# Mutations in a minibinder against ribosomal protein uL24

The target was large ribosomal subunit protein uL24 from Bacteria candidate phyla.

Target sequence: MTQVKLKIKKGDTVKVLSGKDKGKTGKVLRVLPDDHKVVVENVNVHTKYERPRGTRQRVSQKVSFASPMSSSKVMLIDPSSGKPTRVGYEILENGTKQRIAKKSGKAV

Starting binder: GEEEIERKIREALEIIKEFFEENRDIKDPDEMFVKGVQVALQVAVDFGMISPENAKKVYSETLESADDGYGFDMSDAEKFLREIYRKYQ

Predicted starting complex, target first:
Amino acid sequence: MTQVKLKIKKGDTVKVLSGKDKGKTGKVLRVLPDDHKVVVENVNVHTKYERPRGTRQRVSQKVSFASPMSSSKVMLIDPSSGKPTRVGYEILENGTKQRIAKKSGKAV
Amino acid sequence: GEEEIERKIREALEIIKEFFEENRDIKDPDEMFVKGVQVALQVAVDFGMISPENAKKVYSETLESADDGYGFDMSDAEKFLREIYRKYQ
């Protein structure tokens, strides 16, 4: 299994750039790197319809869940400025990558 | 009593097991985790173990909990349902 690294991380606040949720903001609950998807709180919410029944009938109150969506549809909100920003990287002295907000140049 | 609780959990787990059998092609453990948690919570609501509102809260909390890459198997589902029942019944 090949894991693809996303610029968006769990805990980031993001803004939705397109689609029915355009303009909404929310916290990233989880990333799915292999699929290039994220789950954003209160975004891409839909009810999952239960399968056609087997032998038992059940009354179902469908639950609405924030569902995986393409990471390309969201942009990080820089916590220092509150504005959407693209993400870049700096290589730190110890060789690790530091994520930076390109607009502000600050670490995110 | 206890026998009724065990029967409910066993029945809920049979439905969750059908989900896993129908979705054997999911190879990404993070995708399996998200979908597995969703189906377990929907089943818990169907069996009256938790309200839909509380299920949404548990969903967010569960997705934010620490470890990535572990997936979601039948053992996870049973522990999850028992914790939900204990807390919310």

All structures and effects on binding described here were computed, not measured.

## E31V/P52R/L63Y

The E31V/P52R/L63Y change was predicted to hurt binding severely relative to the starting binder, which served as the reference. The mutant could not be placed reliably on the target. In the reference, helix 3 residues P52 and L63 lay against the target's Q61 and its L29, R30 and V39, respectively, while E31 sat near the like-charged target D35. Larger side chains may have disturbed that packing.

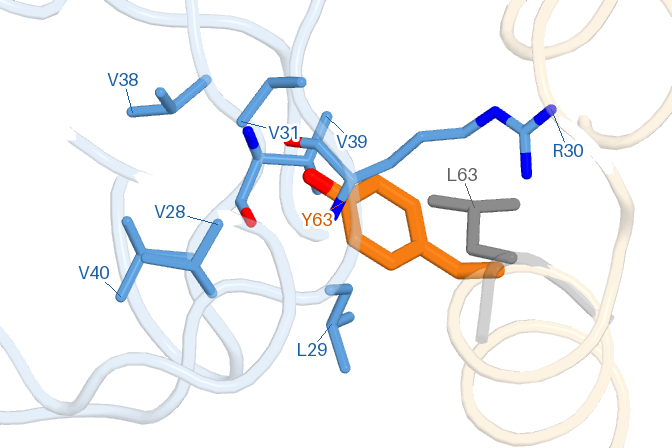
L63Y overlaid on the reference pose near target L29, R30 and V39, with the old side chain gray, the new one orange and target residues blue. Each close-up shows one of several predicted models, with close polar atoms joined by dashes; the text counts only contacts that most of the models share.

## F47W/P52K/L63M

The F47W/P52K/L63M mutant was predicted to bind the target far worse, again without a dependable pose. Binder F47 had made no consistent contact, which cast suspicion on positions 52 and 63. A cationic residue at 52 may be a poor match for this lysine- and arginine-rich target.

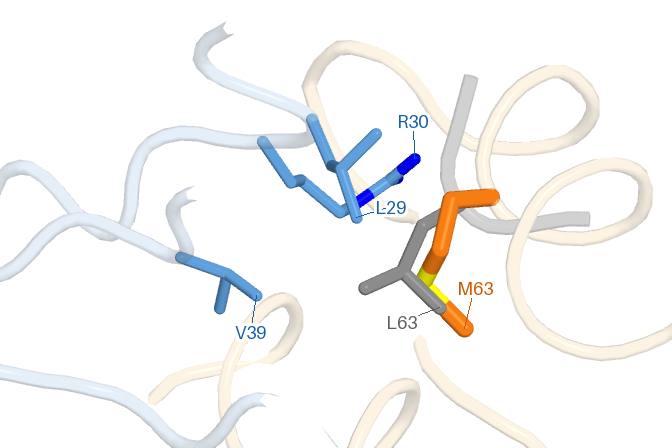
L63M overlaid on the reference pose beside target L29, R30 and V39.

## K27Y/L63W

When K27Y/L63W was modeled, the complex was strongly destabilized and its arrangement became uncertain. The binder's K27, in a loop, had no regular partner. Tryptophan may have fitted poorly where leucine had met target L29, R30 and V39.

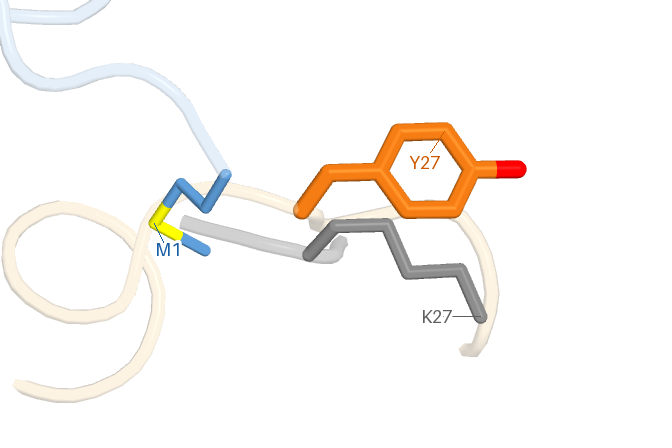
K27Y overlaid on the reference pose near target M1.

## E18Y/E22Q/G69D

With E18Y/E22Q/G69D, the binder was expected to bind much less avidly, and no credible pose emerged. The helix 1 glutamates had no lasting contacts and G69 only grazed target R30, so contacts explained little. Glycine may have allowed a loop conformation that aspartate could not.

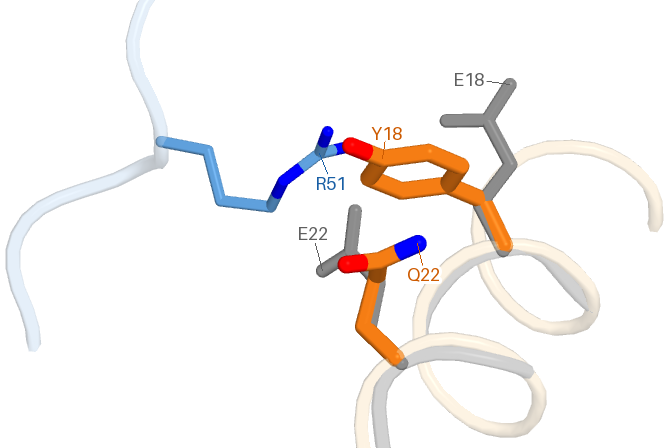
E18Y and E22Q overlaid on the reference pose near target R51.

## I15T/F33L/L63N

The I15T/F33L/L63N mutant showed predicted binding on par with the reference and was not kept. L33 rested on target R30, as phenylalanine had. N63 retained the backbone hydrogen bond and packing with R30 but gave up target L29 and V39, and binder D67 lost its own bond to R30. New packing may have compensated: T15 reached target P52, E31 reached L32, and V34 reached R30 and V39. Leucine at 63 was thus replaceable in this setting.

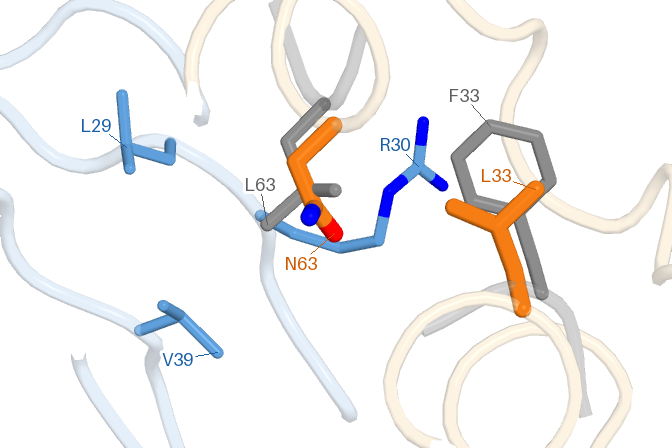
L63N and F33L with target L29, R30 and V39.

## L63E/E64K

L63E/E64K was predicted to be highly unfavorable for binding and yielded no trustworthy pose. It put a charge against the target's nonpolar L29 and V39 and reversed the charge that had formed a salt bridge with target K27. The two effects could not be separated.

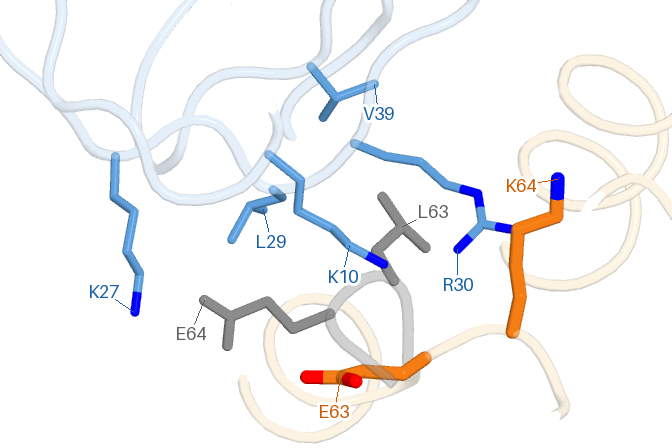
L63E and E64K overlaid on the reference pose with target K10, K27, L29, R30 and V39.

## L63K/G69A

The L63K/G69A change also hurt predicted binding severely, leaving the pose unresolved. Lysine at 63 would have brought a positive charge to a greasy patch beside target R30. However, this was another poor outcome involving the binder's loop glycine, so that mutation was equally suspect.

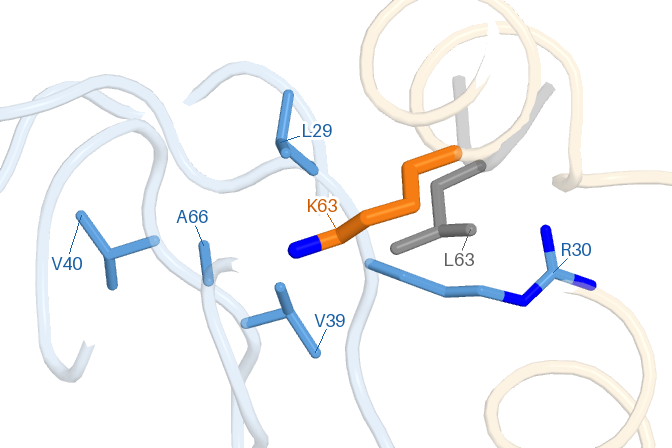
L63K overlaid on the reference pose near target L29, R30 and V39.

## E18Q/Q42N/K56H

The E18Q/Q42N/K56H mutant bound the target worse in the prediction. Q42, in helix 2, had hydrogen-bonded to the backbone of target Q61 and V63, whereas N42 lay against target Y49. H56 exchanged packing on target V63 for packing and a backbone hydrogen bond at S64, and Q18 touched target P52. The likeliest cost was that asparagine, one carbon shorter than glutamine, no longer reached its backbone partners.

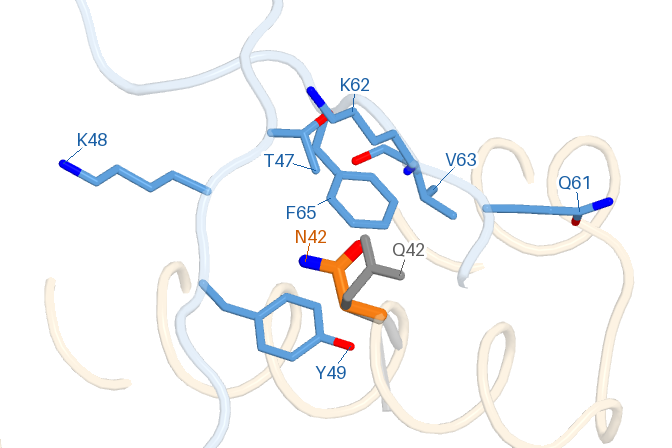
Q42N among target K48, Y49, Q61 and V63.

## K56R/A66V

When K56R/A66V was modeled, the complex was essentially unaffected, and the starting binder remained the reference. R56 merely brushed target V63 and S64, where lysine had packed on V63. V66 kept the loop's backbone hydrogen bond to target K10 and added one to R30, while binder V34 gained target L32. These small shifts apparently balanced.

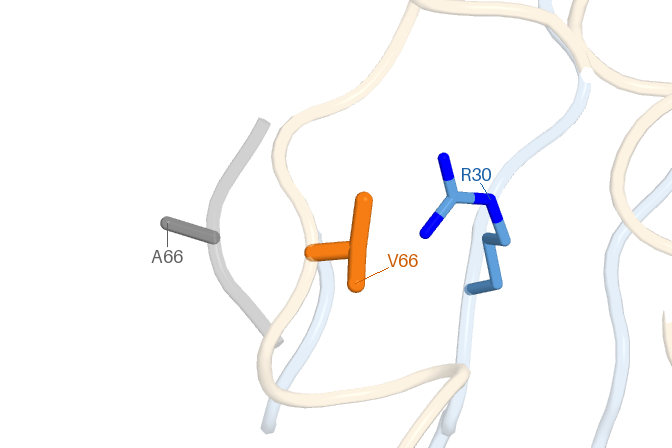
A66V near target R30, with the earlier binder overlaid on the mutant's pose.

## E31Y/K56T/D67P

With E31Y/K56T/D67P, the binder was predicted to bind more avidly, and this mutant became the reference. Y31, in helix 2, replaced an acid near target D35 with a ring that packed on target L32. T56 gave up packing on target V63 for a hydrogen bond to the S64 backbone. P67 preserved the backbone bond to target R30 and may have stiffened the loop.

Elsewhere, binder V34 gained target V39, and V45 gained packing and a backbone bond with target Q61. Binder Q42 lost its bond to V63, S60 its packing on L29, and D68 its salt bridge to R30. Less charge repulsion and better packing could explain the gain, but no mutation was isolated. The S64 bond was evidently no guarantee, since H56 had made it too.

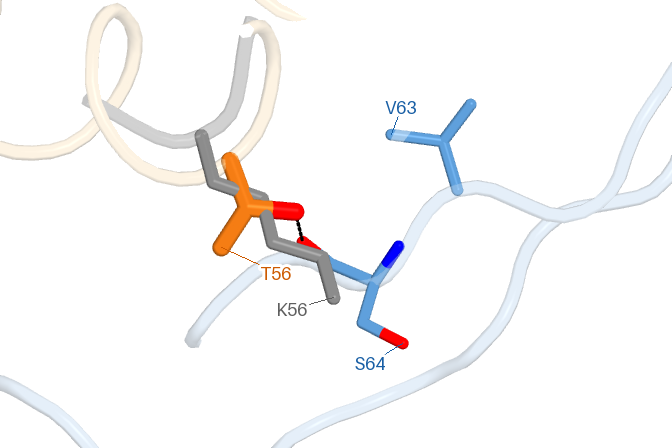
K56T beside target V63 and S64.

## E22S/Q38E

The E22S/Q38E mutant was expected to show binding on par with the new reference and was set aside. E38, in helix 2, still packed on target F65 and added a salt bridge to target K48, while S22 lost a glancing contact with target R53. Binder S60 and D68 regained their lost contacts, and Y70 lost a backbone bond to target R30. Exposed salt bridges compete with water, which may explain the lack of benefit.

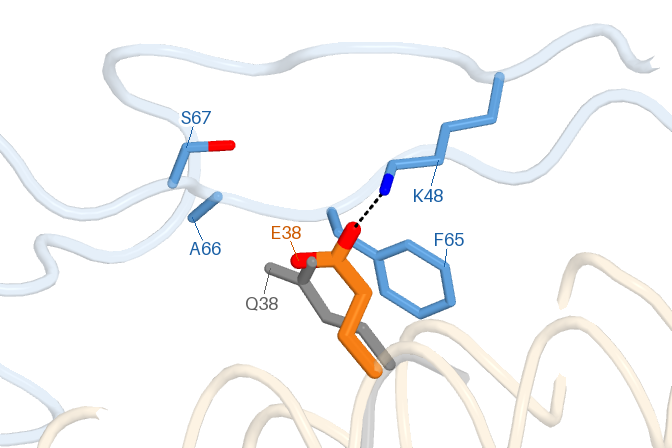
Q38E with target K48, F65, A66 and S67.

## L63M/E64S/D68F

L63M/E64S/D68F was unfavorable for predicted binding. M63 packed and hydrogen-bonded at target R30 but missed L29 and V39. S64 kept a backbone bond to target K10 but lost the packing and salt bridge with K27, and F68 traded a salt bridge with K10 for packing on R30. Binder D30 also lost target R30 and L32, Y31 moved from L32 to target P68, and Q38 gained a hydrogen bond to target S67. Losing several charge pairs together probably outweighed the gains.

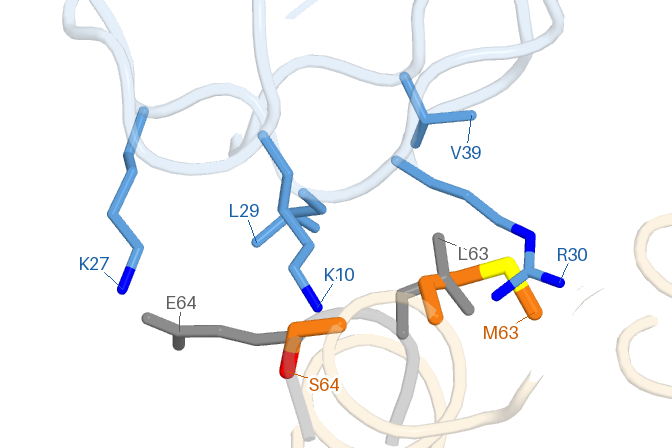
L63M and E64S with target K10, K27, L29, R30 and V39.

## Y31F/V45F/F47A

The Y31F/V45F/F47A change was predicted to hurt binding. F31 packed on target L32 like tyrosine, and position 47 had no stable contact before or after. F45 extended valine's packing on target Q61 and V63 to V59 but lost the backbone bond to Q61. Nearby, binder Q42 lost its bond to Q61, and D46 its bond and packing with target S60. The larger ring may have pried these polar contacts apart.

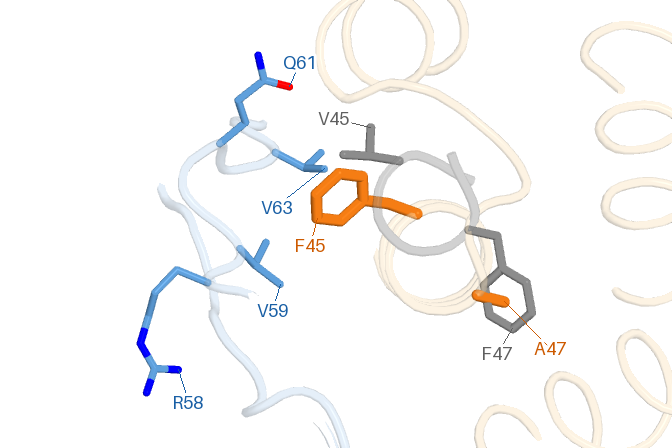
V45F and F47A with target R58, V59, Q61 and V63.

## Y59F/E64K

The Y59F/E64K mutant was predicted to bind the target about as well, and the reference stood. F59 still covered target F65 and A66 but, lacking a hydroxyl, lost the hydrogen bond to the A66 backbone. K64 kept its backbone bond to target K10 and switched from K27 to packing on L29 and a salt bridge with E41. Finding an acidic partner may have made the charge reversal tolerable, suggesting that L63E had mattered in the earlier L63E/E64K result.

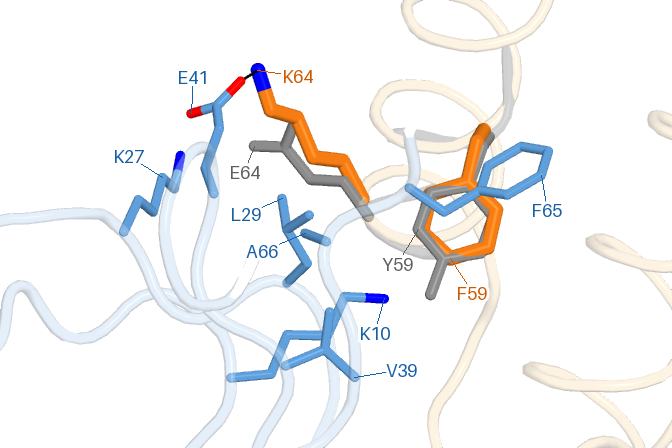
E64K and Y59F with target K10, K27, L29, E41, F65 and A66.

## D30Y/D46S

When D30Y/D46S was modeled, the complex was greatly destabilized, with no well-defined pose. Binder D30 had formed a salt bridge with target R30 and packed on L32. D46, at the other end of helix 2, had hydrogen-bonded to target S60 and the Q61 backbone. The helix may have lost an anchor at each end, although their shares were unknown.

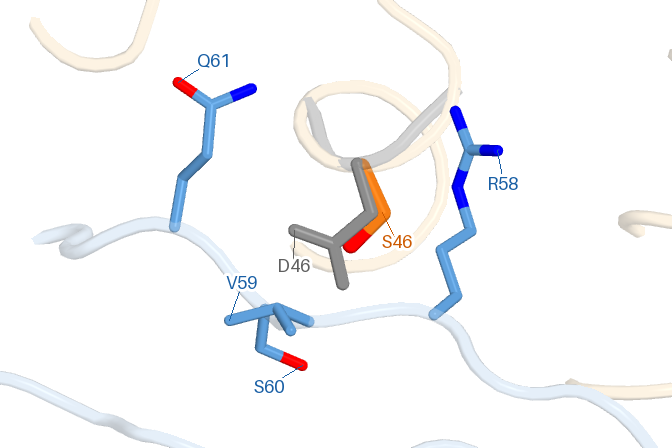
D46S overlaid on the reference pose near target R58, V59, S60 and Q61.

## D46E/Y59F

With D46E/Y59F, the binder was expected to bind less avidly. E46 abandoned target S60 and Q61 for a backbone bond to R58, and binder Q42 and V45 both lost their bonds to Q61. F59 kept only target F65. Because Y59F had been tolerated alongside E64K, D46E was the likelier cause: glutamate kept the charge but was apparently too long for this site.

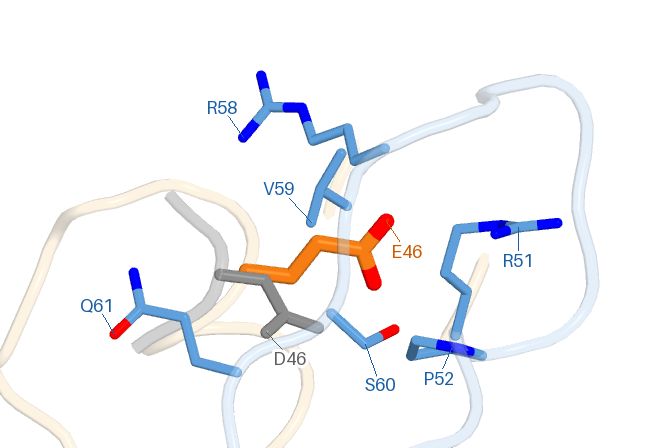
D46E with target R58, V59, S60 and Q61.

## F33M/S60N

The F33M/S60N mutant showed stronger predicted binding and became the reference, carrying E31Y/K56T/D67P with it. M33 packed on target R30 as phenylalanine had. In helix 3, N60 settled against target L29, where serine had only skimmed L29 and E41, while binder Y70 lost its backbone bond to R30. Asparagine may have filled a gap, or flexible methionine may have fitted the arginine better. Neither was tested alone.

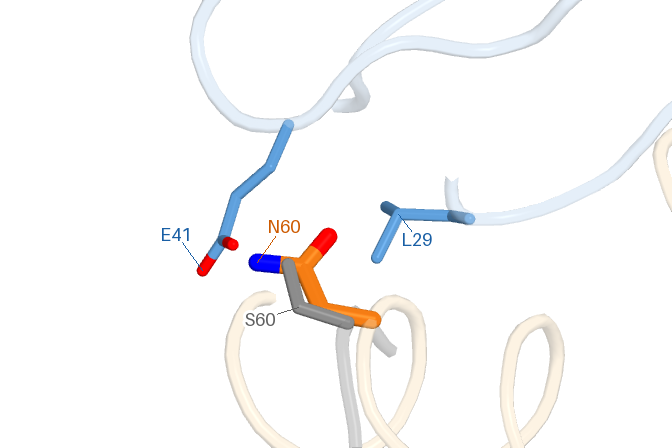
S60N beside target L29 and E41.

## K35R/Q38M

K35R/Q38M was predicted to be neutral for binding and was not adopted. Binder K35 had sat near the like-charged target K48, whereas R35 made only marginal contact with target E50. M38 packed on target F65, as glutamine and glutamate had, and V34 gained target R30. Position 38 seemed to accept varied side chains of about this length.

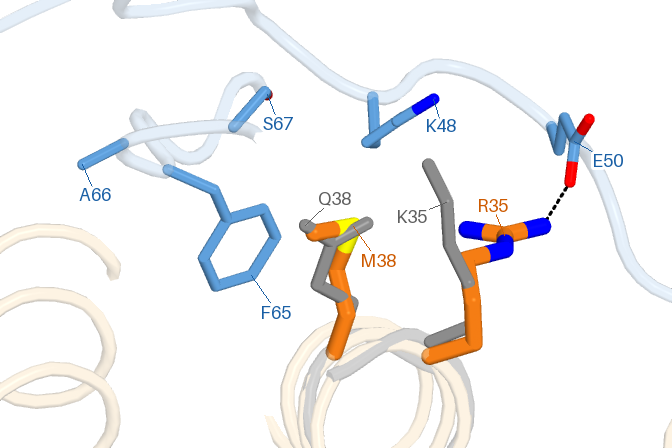
Q38M and K35R with target K48, E50, F65 and S67.

## E18K/Q38M/D73S

The E18K/Q38M/D73S change was neutral for predicted binding, leaving the reference in place. K18 packed on target P52, where glutamate had grazed R53. M38 added target S67 to F65, and position 73 stayed out of contact. Binder E22 gained target P52 and R53, and D28 bonded to the backbone of target D34. These extra contacts apparently contributed little.

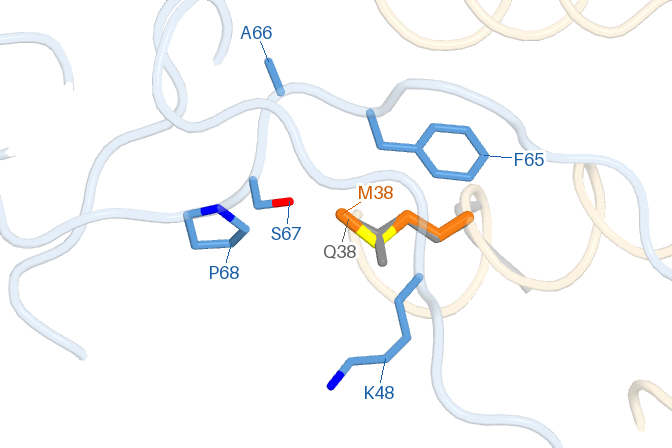
Q38M with target K48, F65, A66, S67 and P68.

## E31Y/F33M/K56T/S60N/D67P combined

The best design overall carried these five mutations. It was predicted to bind better than the starting binder, with a confidently modeled interface.

Final binder: GEEEIERKIREALEIIKEFFEENRDIKDPDYMMVKGVQVALQVAVDFGMISPENATKVYNETLESAPDGYGFDMSDAEKFLREIYRKYQ

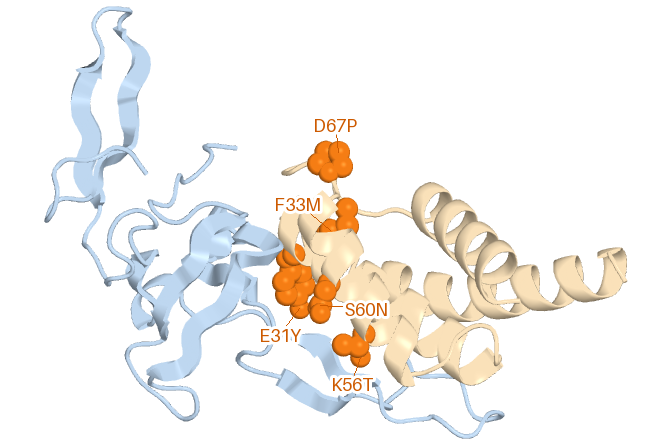
The final complex, with the target pale blue, the binder pale orange and the side chains that differ from the start as orange spheres.

## What uL24 wants from a binder

The predictions favored a binder whose helices 2 and 3 and following loop engaged two target regions. Because every mutant combined mutations, the preferences at single positions remain inferences.

Around target L29, R30, L32 and V39, the favored arrangement was a ring at binder position 31, methionine at 33, asparagine at 60 and leucine at 63, with P67 in the loop. Acids at binder positions 30, 64 and 68 paired with target R30, K27 and K10, although lysine at 64 could use target E41 instead.

Along target residues 60 to 66, the predictions favored polar side chains of the right length: binder Q42 and D46 for the Q61 backbone, and T56 for the S64 backbone. Every modeled pose that lost the bond from position 42 to Q61 fared worse. Compact binder V45 and P52 packed on target Q61, while L41, Q38 and an aromatic residue at 59 covered target F65.

The predictions argued against aromatic or charged residues at binder position 63, cations at 52, bulk at 45, and replacing D30, D46 or G69. Extra contacts from binder positions 18 and 38 brought no predicted gain.